Researcher: What surface does the binder cover on this target, a phage protein from Enterobacterales?

Modeller: A patch where helices, short stretches of strand and several loops meet. All the structures and outcomes here are computed predictions, not measurements.

Researcher: The target sequence is: MLTTIQQTHILTLRGLQCSTAHITEDDNTLLYRISHCQDSFSDGEWIHFTGTGYLIRLNAWTHPVLRLKRLGLSKTSRRLATTLMKRHGLTYLHIDALGDVLPGFATFDW

The starting minibinder, 64 residues long, is: MAERILRRLSSANGDPRTALILKAAGAVAETHGPGSPDFWIEFQKVVRKLYREFKEERRRERRR

The predicted pose of the binder on its target:
């Protein structure tokens, strides 16, 4: 009983960091622009510039990858997000120049 | 000064990310304005390169 109540009231966050080599240059331009949008209730409230990359709060929406599609993120980068969410149950995806290159995922030379 | 930076980059217990960021920013700033769109792209390229080199150096050290 206490364990169930404790889990209900405690928000745990699960994240994974990977390299910006996994996104296209166009994806990088898109995420940079979105993350610097200062408007209230904009997508800058869930896609954050971190100085060396981007932190995407996947739990901000019921269907976060559909929203990424509407924003114009490439199919390859959306597959990265979907696959990692399914494998690891992520609430955040951190795409960062200091992140590791993940085996089994495409990389782009930019 | 340079020895201290190199020691931090090669240390297993140090924080090499700050040194990598500073080295990358310094190198890119020599050829790009820090507010330009090209700065961010070049900065990421340099950071990824330096981080790859750091990991390879750590791997060589562990082989001993």
């Amino acid at each position: 009983m206490l364990t169930t109540i404790q889990q209900t009231h405690i928000l745990t966050l699960r994240g994974l960091q990977c390299s910006t080599a996994h996104i296209t240059e166009d994806d990088n331009t898109l995420l940079y622009r979105i993350s610097h949008c200062q408007d209230s209730f904009s997508d800058g409230e869930w896609i954050h510039f971190t100085g060396t990359g981007y932190l995407i709060r996947l739990n901000a929406w019921t269907h976060p990858v559909l929203r990424l599609k509407r924003l114009g993120l490439s199919k390859t980068s959306r597959r990265l997000a979907t696959t990692l969410m399914k494998r690891h149950g992520l609430t955040y995806l951190h795409i960062d120049a200091l992140g590791d290159v993940l085996p089994g995922f495409a990389t782009f030379d930019w | 000064m340079a020895e201290r930076i190199l020691r931090r980059l090669s240390s297993a217990n140090g924080d090499p990310r700050t040194a990598l960021i500073l080295k990358a920013a310094g190198a890119v700033a020599e050829t790009h304005g820090p507010g330009s769109p090209d700065f961010w792209i070049e900065f990421q390229k340099v950071v990824r390169k330096l981080y790859r080199e750091f990991k390879e150096e750590r791997r060589r050290e562990r082989r001993r």

Each candidate is compared with the parent sequence, the best design so far. Does Y51F, in the binder's third helix, strengthen predicted binding?

Modeller: No, predicted binding stays about the same, and Tyr51 remains. Neither the starting design nor this candidate settles into a reliable pose, so no contacts reveal what removing the hydroxyl does.

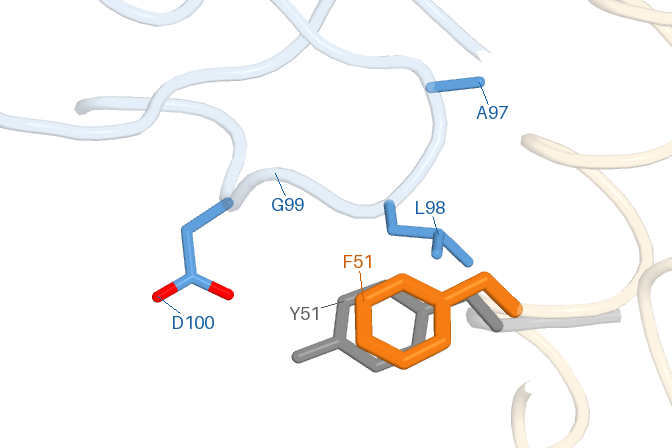
Y51F near target Leu98 and Asp100, with the old side chain gray, the new one orange and target residues blue. These views use one predicted model apiece and draw its polar contacts as dashes; the text follows the consensus of the predictions, so the two can differ.

Researcher: Is R48K, in the same helix, a gain-of-affinity mutation?

Modeller: Yes, predicted affinity improves, and this becomes the parent sequence. A credible pose now appears, with Lys48 lying against the target's Ala21, Ala97 and Trp110 and hydrogen bonding to the Trp110 backbone. Lysine keeps the positive charge, and its slimmer tip may fit where arginine's broad one cannot.

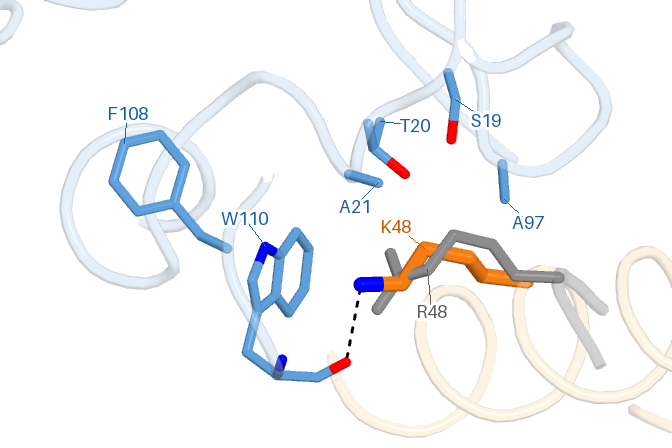
R48K with target Ala21, Ala97 and Trp110.

Researcher: Will Y51L let the binder engage the target more strongly?

Modeller: No, less strongly in the prediction, so Tyr51 stays. In the parent sequence its ring rests on the target's Leu98, and with leucine the pose becomes uncertain. A shorter, branched side chain may not replace that broad ring surface.

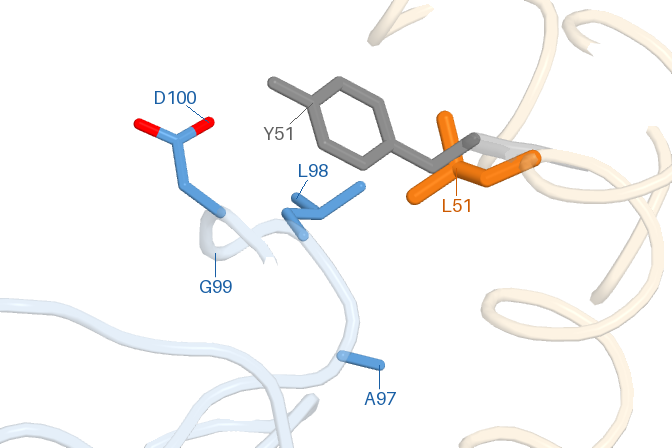
Y51L beside target Leu98.

Researcher: How does binding shift, if at all, with P37M at the start of the third helix?

Modeller: It is predicted to shift upward, and Met37 is carried forward. Pro37 touches the target's Tyr32, whereas methionine reaches Arg33 as well. A longer, flexible side chain seems to cover more of that target helix.

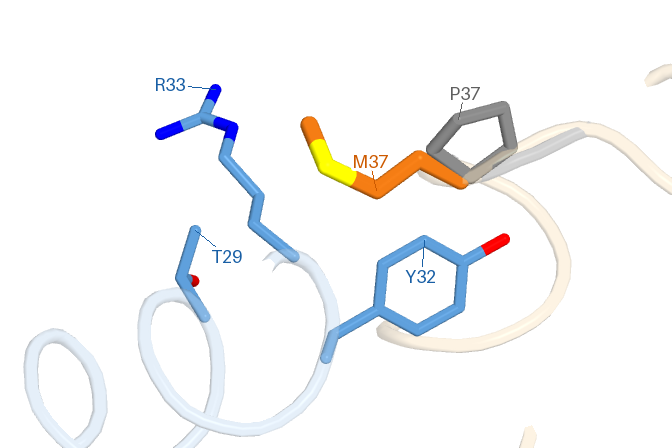
P37M with target Tyr32 and Arg33.

Researcher: True or false: I21N in the second helix, with F43W, V47L and K55Y in the third, makes this a weaker binder.

Modeller: True, it is predicted to be far weaker, and all are discarded. In the parent sequence, Ile21 meets the target's Leu98, Phe43 meets Thr52, Val47 nestles against Thr52, Ala97 and Leu98, and Lys55 forms a salt bridge with Asp100. The candidate has no dependable pose. Added polarity, extra bulk or the lost charge could each contribute, but their effects cannot be separated.

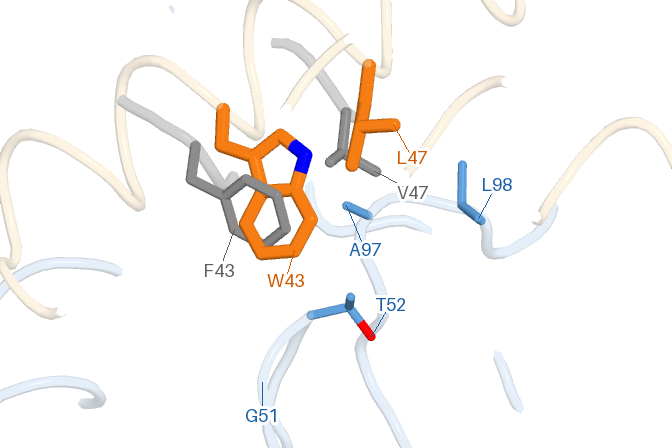
The V47L and F43W mutations with target Thr52, Ala97 and Leu98.

Researcher: Does I41E, in the third helix, strengthen binding?

Modeller: No, predicted binding gets much weaker, so it is dropped. Ile41 leans on the target's Tyr32, and with glutamate no convincing pose survives. Burying a carboxylate is costly, and the target's nearby Glu25 may also repel it.

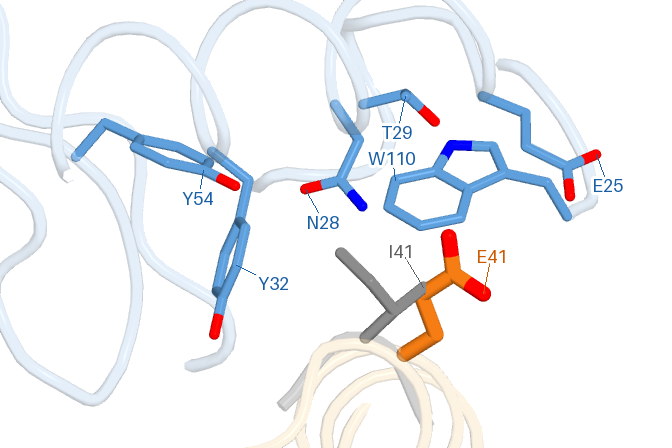
I41E with target Glu25, Thr29 and Tyr32.

Researcher: Is I41L a gain-of-affinity mutation?

Modeller: Yes, modelled affinity improves, and Leu41 joins the parent sequence. Both side chains contact the target's Tyr32, so the contacts alone don't explain the gain. Leucine keeps the position hydrophobic and generally suits a helix better than isoleucine, which may help.

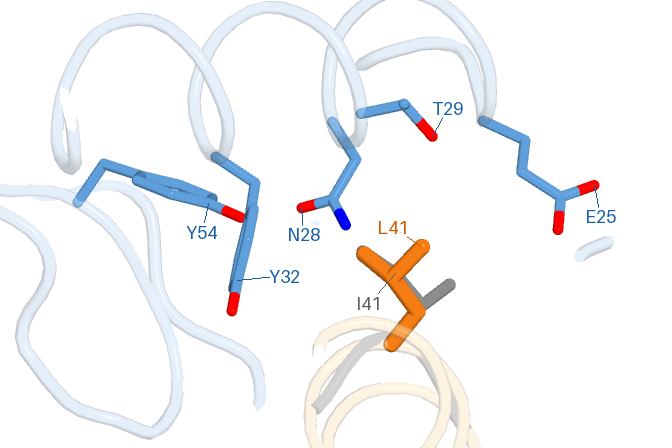
I41L with target Thr29 and Tyr32.

Researcher: Will R17K, in the second helix, let the binder engage more strongly?

Modeller: No, about as strongly by prediction, so the parent sequence keeps Arg17. Either residue lies against the target's Leu98, presumably through the hydrocarbon stem both possess.

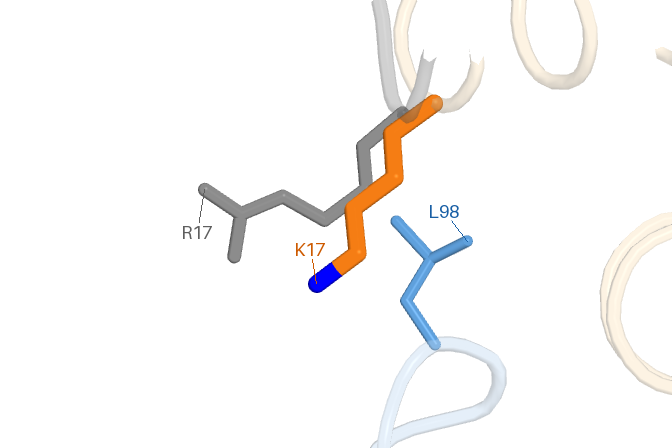
R17K beside target Leu98.

Researcher: How does binding shift when R17K and G26S in the second helix accompany M37E and W40Y in the third?

Modeller: It shifts upward in the prediction, and all four are carried forward. Glu37 keeps methionine's contacts with the target's Tyr32 and Arg33 and adds a salt bridge to Arg33. Tyr40 retains tryptophan's contacts with Tyr32 and Phe49 but loses Gly51, and the binder's Gln44 stops packing against Tyr54. Lys17 still meets Leu98, while position 26 has no lasting target contact either way. The new charge pair is a plausible contributor, but only R17K has appeared alone, and it makes little difference there.

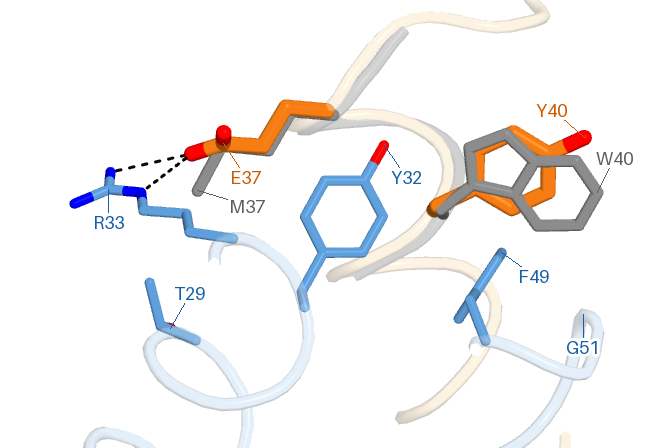
The W40Y and M37E mutations with target Tyr32, Arg33 and Phe49.

Researcher: True or false: I21A, in the second helix, makes this a weaker binder.

Modeller: False; its predicted binding barely shifts, and Ile21 stays. Alanine gives up the contact with the target's Leu98, while the binder's Lys17 gains a hydrogen bond to the Leu98 backbone. That may compensate, or the isoleucine contact may simply matter little.

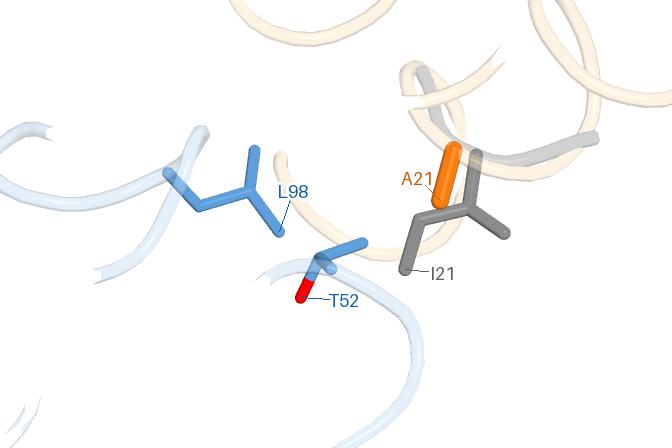
I21A with target Thr52 and Leu98.

Researcher: Does D15Q, in the loop before the second helix, strengthen binding?

Modeller: No, computed binding gets weaker, and Asp15 is kept. Neither residue makes steady contact with the target, so the interface offers no explanation. Aspartate often caps the start of a helix, and glutamine might support the binder's fold less well.

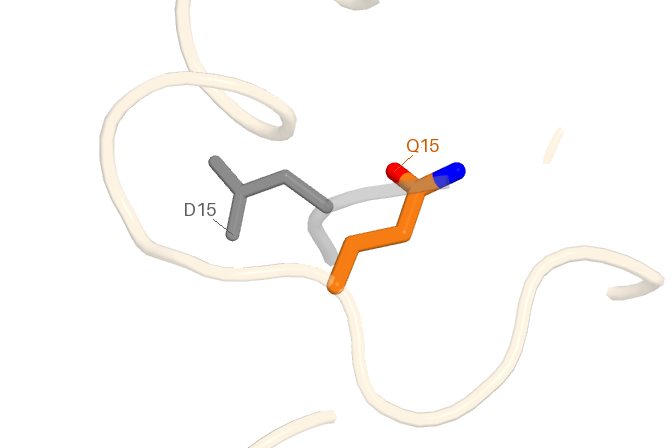
D15Q with the old binder laid onto the new pose and no target residue close enough to draw.

Researcher: Is Q44Y, in the third helix, a gain-of-affinity mutation?

Modeller: No, it sharply reduces predicted affinity and is set aside. Gln44 hydrogen bonds to the target's Asn28 and Tyr54 and sits against Thr52. With tyrosine, the pose cannot be placed reliably. A rigid ring is probably too bulky here and cannot reproduce the amide's bonding geometry.

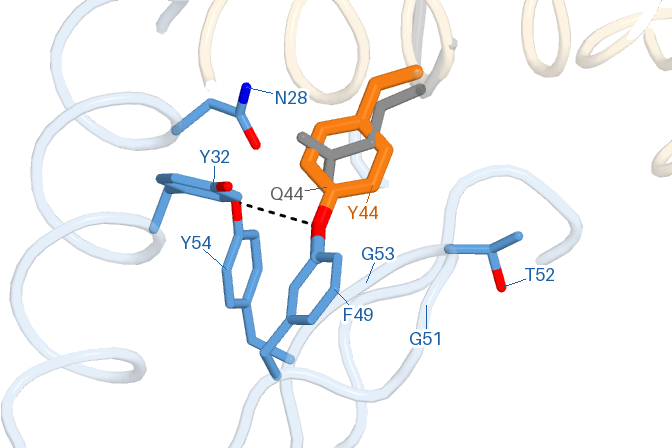
Q44Y with target Asn28, Thr52 and Tyr54.

Researcher: Will K17I in the second helix, S36A in the following loop, and K45E and K48F in the third helix let the binder engage more strongly?

Modeller: No, far less strongly in the model, with no trustworthy pose, so none is kept. In the parent sequence, Lys17 contacts the target's Leu98 and Ser36 only grazes Tyr32. Lys45 pairs with Glu25 and lies on Trp110, while Lys48 fits among Thr20, Ala21, Ala97 and Trp110 and bonds to the Trp110 backbone. Glutamate at 45 would face a like charge, and phenylalanine at 48 cannot donate that hydrogen bond. Both are plausible causes, though neither is isolated.

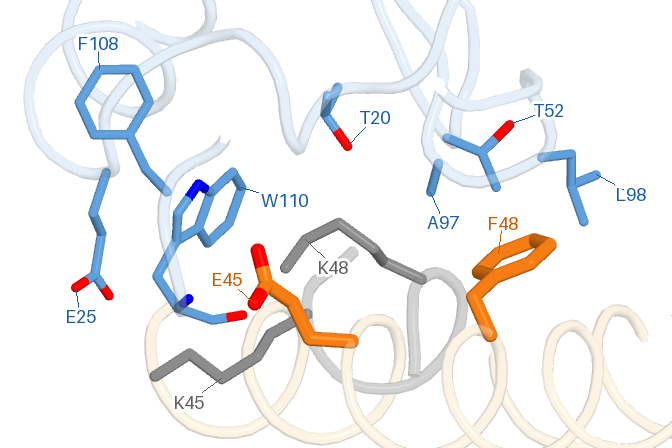
The K48F and K45E mutations, overlaid on the parent sequence's pose, with target Glu25, Ala97 and Trp110.

Researcher: How does binding shift with G14V, in the loop before the second helix?

Modeller: It doesn't shift appreciably in the prediction, and Gly14 remains. Neither glycine nor valine holds a contact with the target, so the added hydrophobic surface apparently finds no partner there.

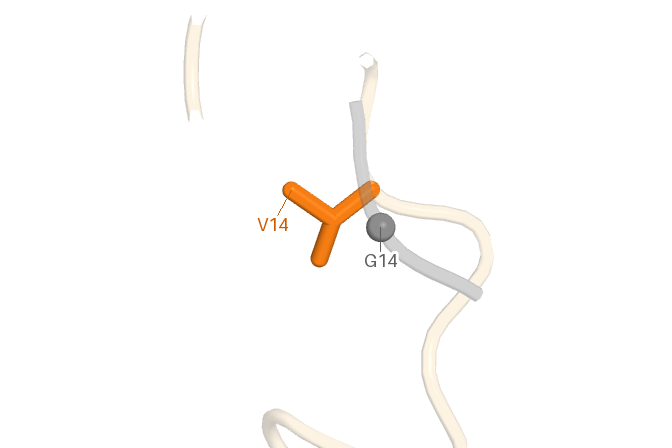
G14V, with no target residue near enough to draw.

Researcher: True or false: K45P, in the third helix, makes this a weaker binder.

Modeller: True, it is expected to be much weaker, so Lys45 stays. Proline still touches the target's Trp110 but loses the salt bridge to Glu25. Its neighbours rearrange too: the binder's Leu41 leaves Tyr32, Gln44 trades Asn28 and Thr52 for a hydrogen bond to Thr20, and Tyr40 picks up Asn28 and Tyr54. Proline lacks the backbone hydrogen a helix needs, so distortion may compound the lost charge pair.

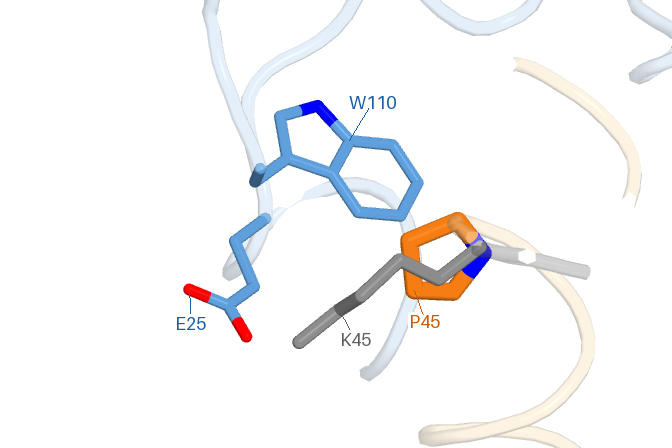
K45P with target Glu25 and Trp110.

Researcher: Do T18E and L20I in the second helix, with R52L and E53R in the third, strengthen binding?

Modeller: Yes, together they strengthen predicted binding and enter the parent sequence. Arg52 only brushes the target's Asp109, and Leu52 instead lightly touches Ser19, Ala21 and Val101. Positions 18, 20 and 53 have no persistent target contact before or after. Such faint contacts don't explain the gain, and no single mutation can be credited.

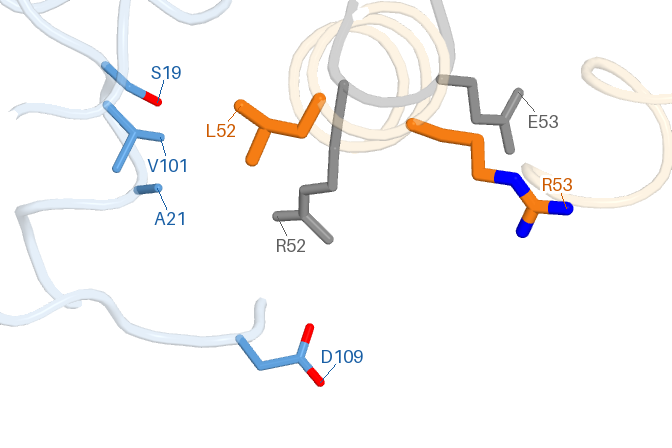
The R52L and E53R mutations with target Ser19, Ala21, Val101 and Asp109.

Researcher: Is Q44A, in the third helix, a gain-of-affinity mutation?

Modeller: No, it reduces predicted affinity, and Gln44 is retained. Glutamine hydrogen bonds to the target's Asn28 and Tyr54 and rests against Thr52 and Tyr54, whereas alanine touches only Trp110. The binder's Ile21 gains Thr52, but Leu41 loses Tyr32. Since both smaller alanine and larger tyrosine fare worse, the site seems to suit glutamine's reach and polar tip.

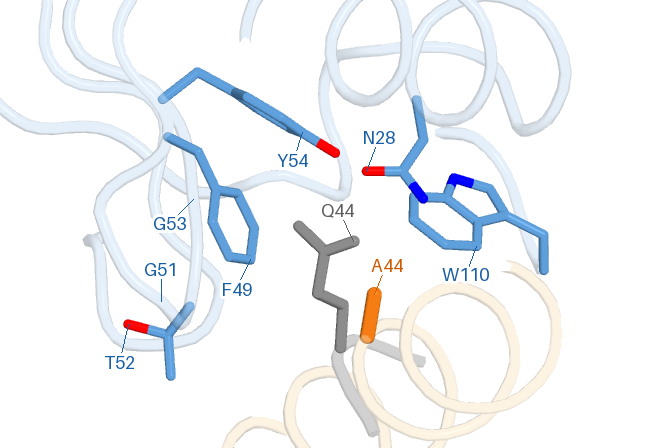
Q44A with target Asn28, Thr52, Tyr54 and Trp110.

Researcher: Which design is best overall?

Modeller: The one carrying R17K, T18E, L20I, G26S, P37E, W40Y, I41L, R48K, R52L and E53R. It is predicted to bind far better than the start, with a confidently modelled interface.

Its sequence is: MAERILRRLSSANGDPKEAIILKAASAVAETHGPGSEDFYLEFQKVVKKLYLRFKEERRRERRR

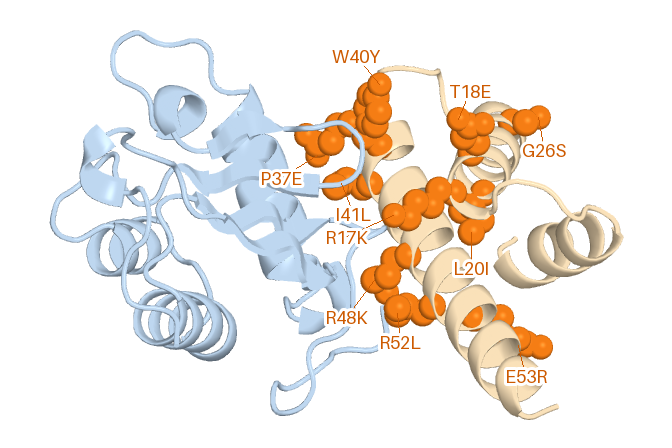
The final complex, with the target pale blue, the binder pale orange and side chains that differ from the start as orange spheres.

Researcher: What does this target want from a binder?

Modeller: The predictions favor an interface carried mainly by the third helix. At its centre they favor Gln44 bonding to the target's Asn28 and Tyr54, Lys45 pairing with Glu25, and Lys48 reaching the Trp110 backbone. Around the target's Tyr32, they favor leucine at 41, an aromatic at 40 and a long side chain at 37, where glutamate can pair with Arg33.

The binder's Phe43, Val47 and Tyr51 cover the target's Thr52, Ala97 and Leu98, and Lys55 pairs with Asp100, though of these only position 51 is varied alone. The second helix's contacts at 17 and 21 look more forgiving.

The predictions argue against a negative charge at 41, tyrosine or alanine at 44, proline at 45, a return to arginine at 48 and leucine at 51. They also favor keeping Asp15, even though it makes no steady contact with the target.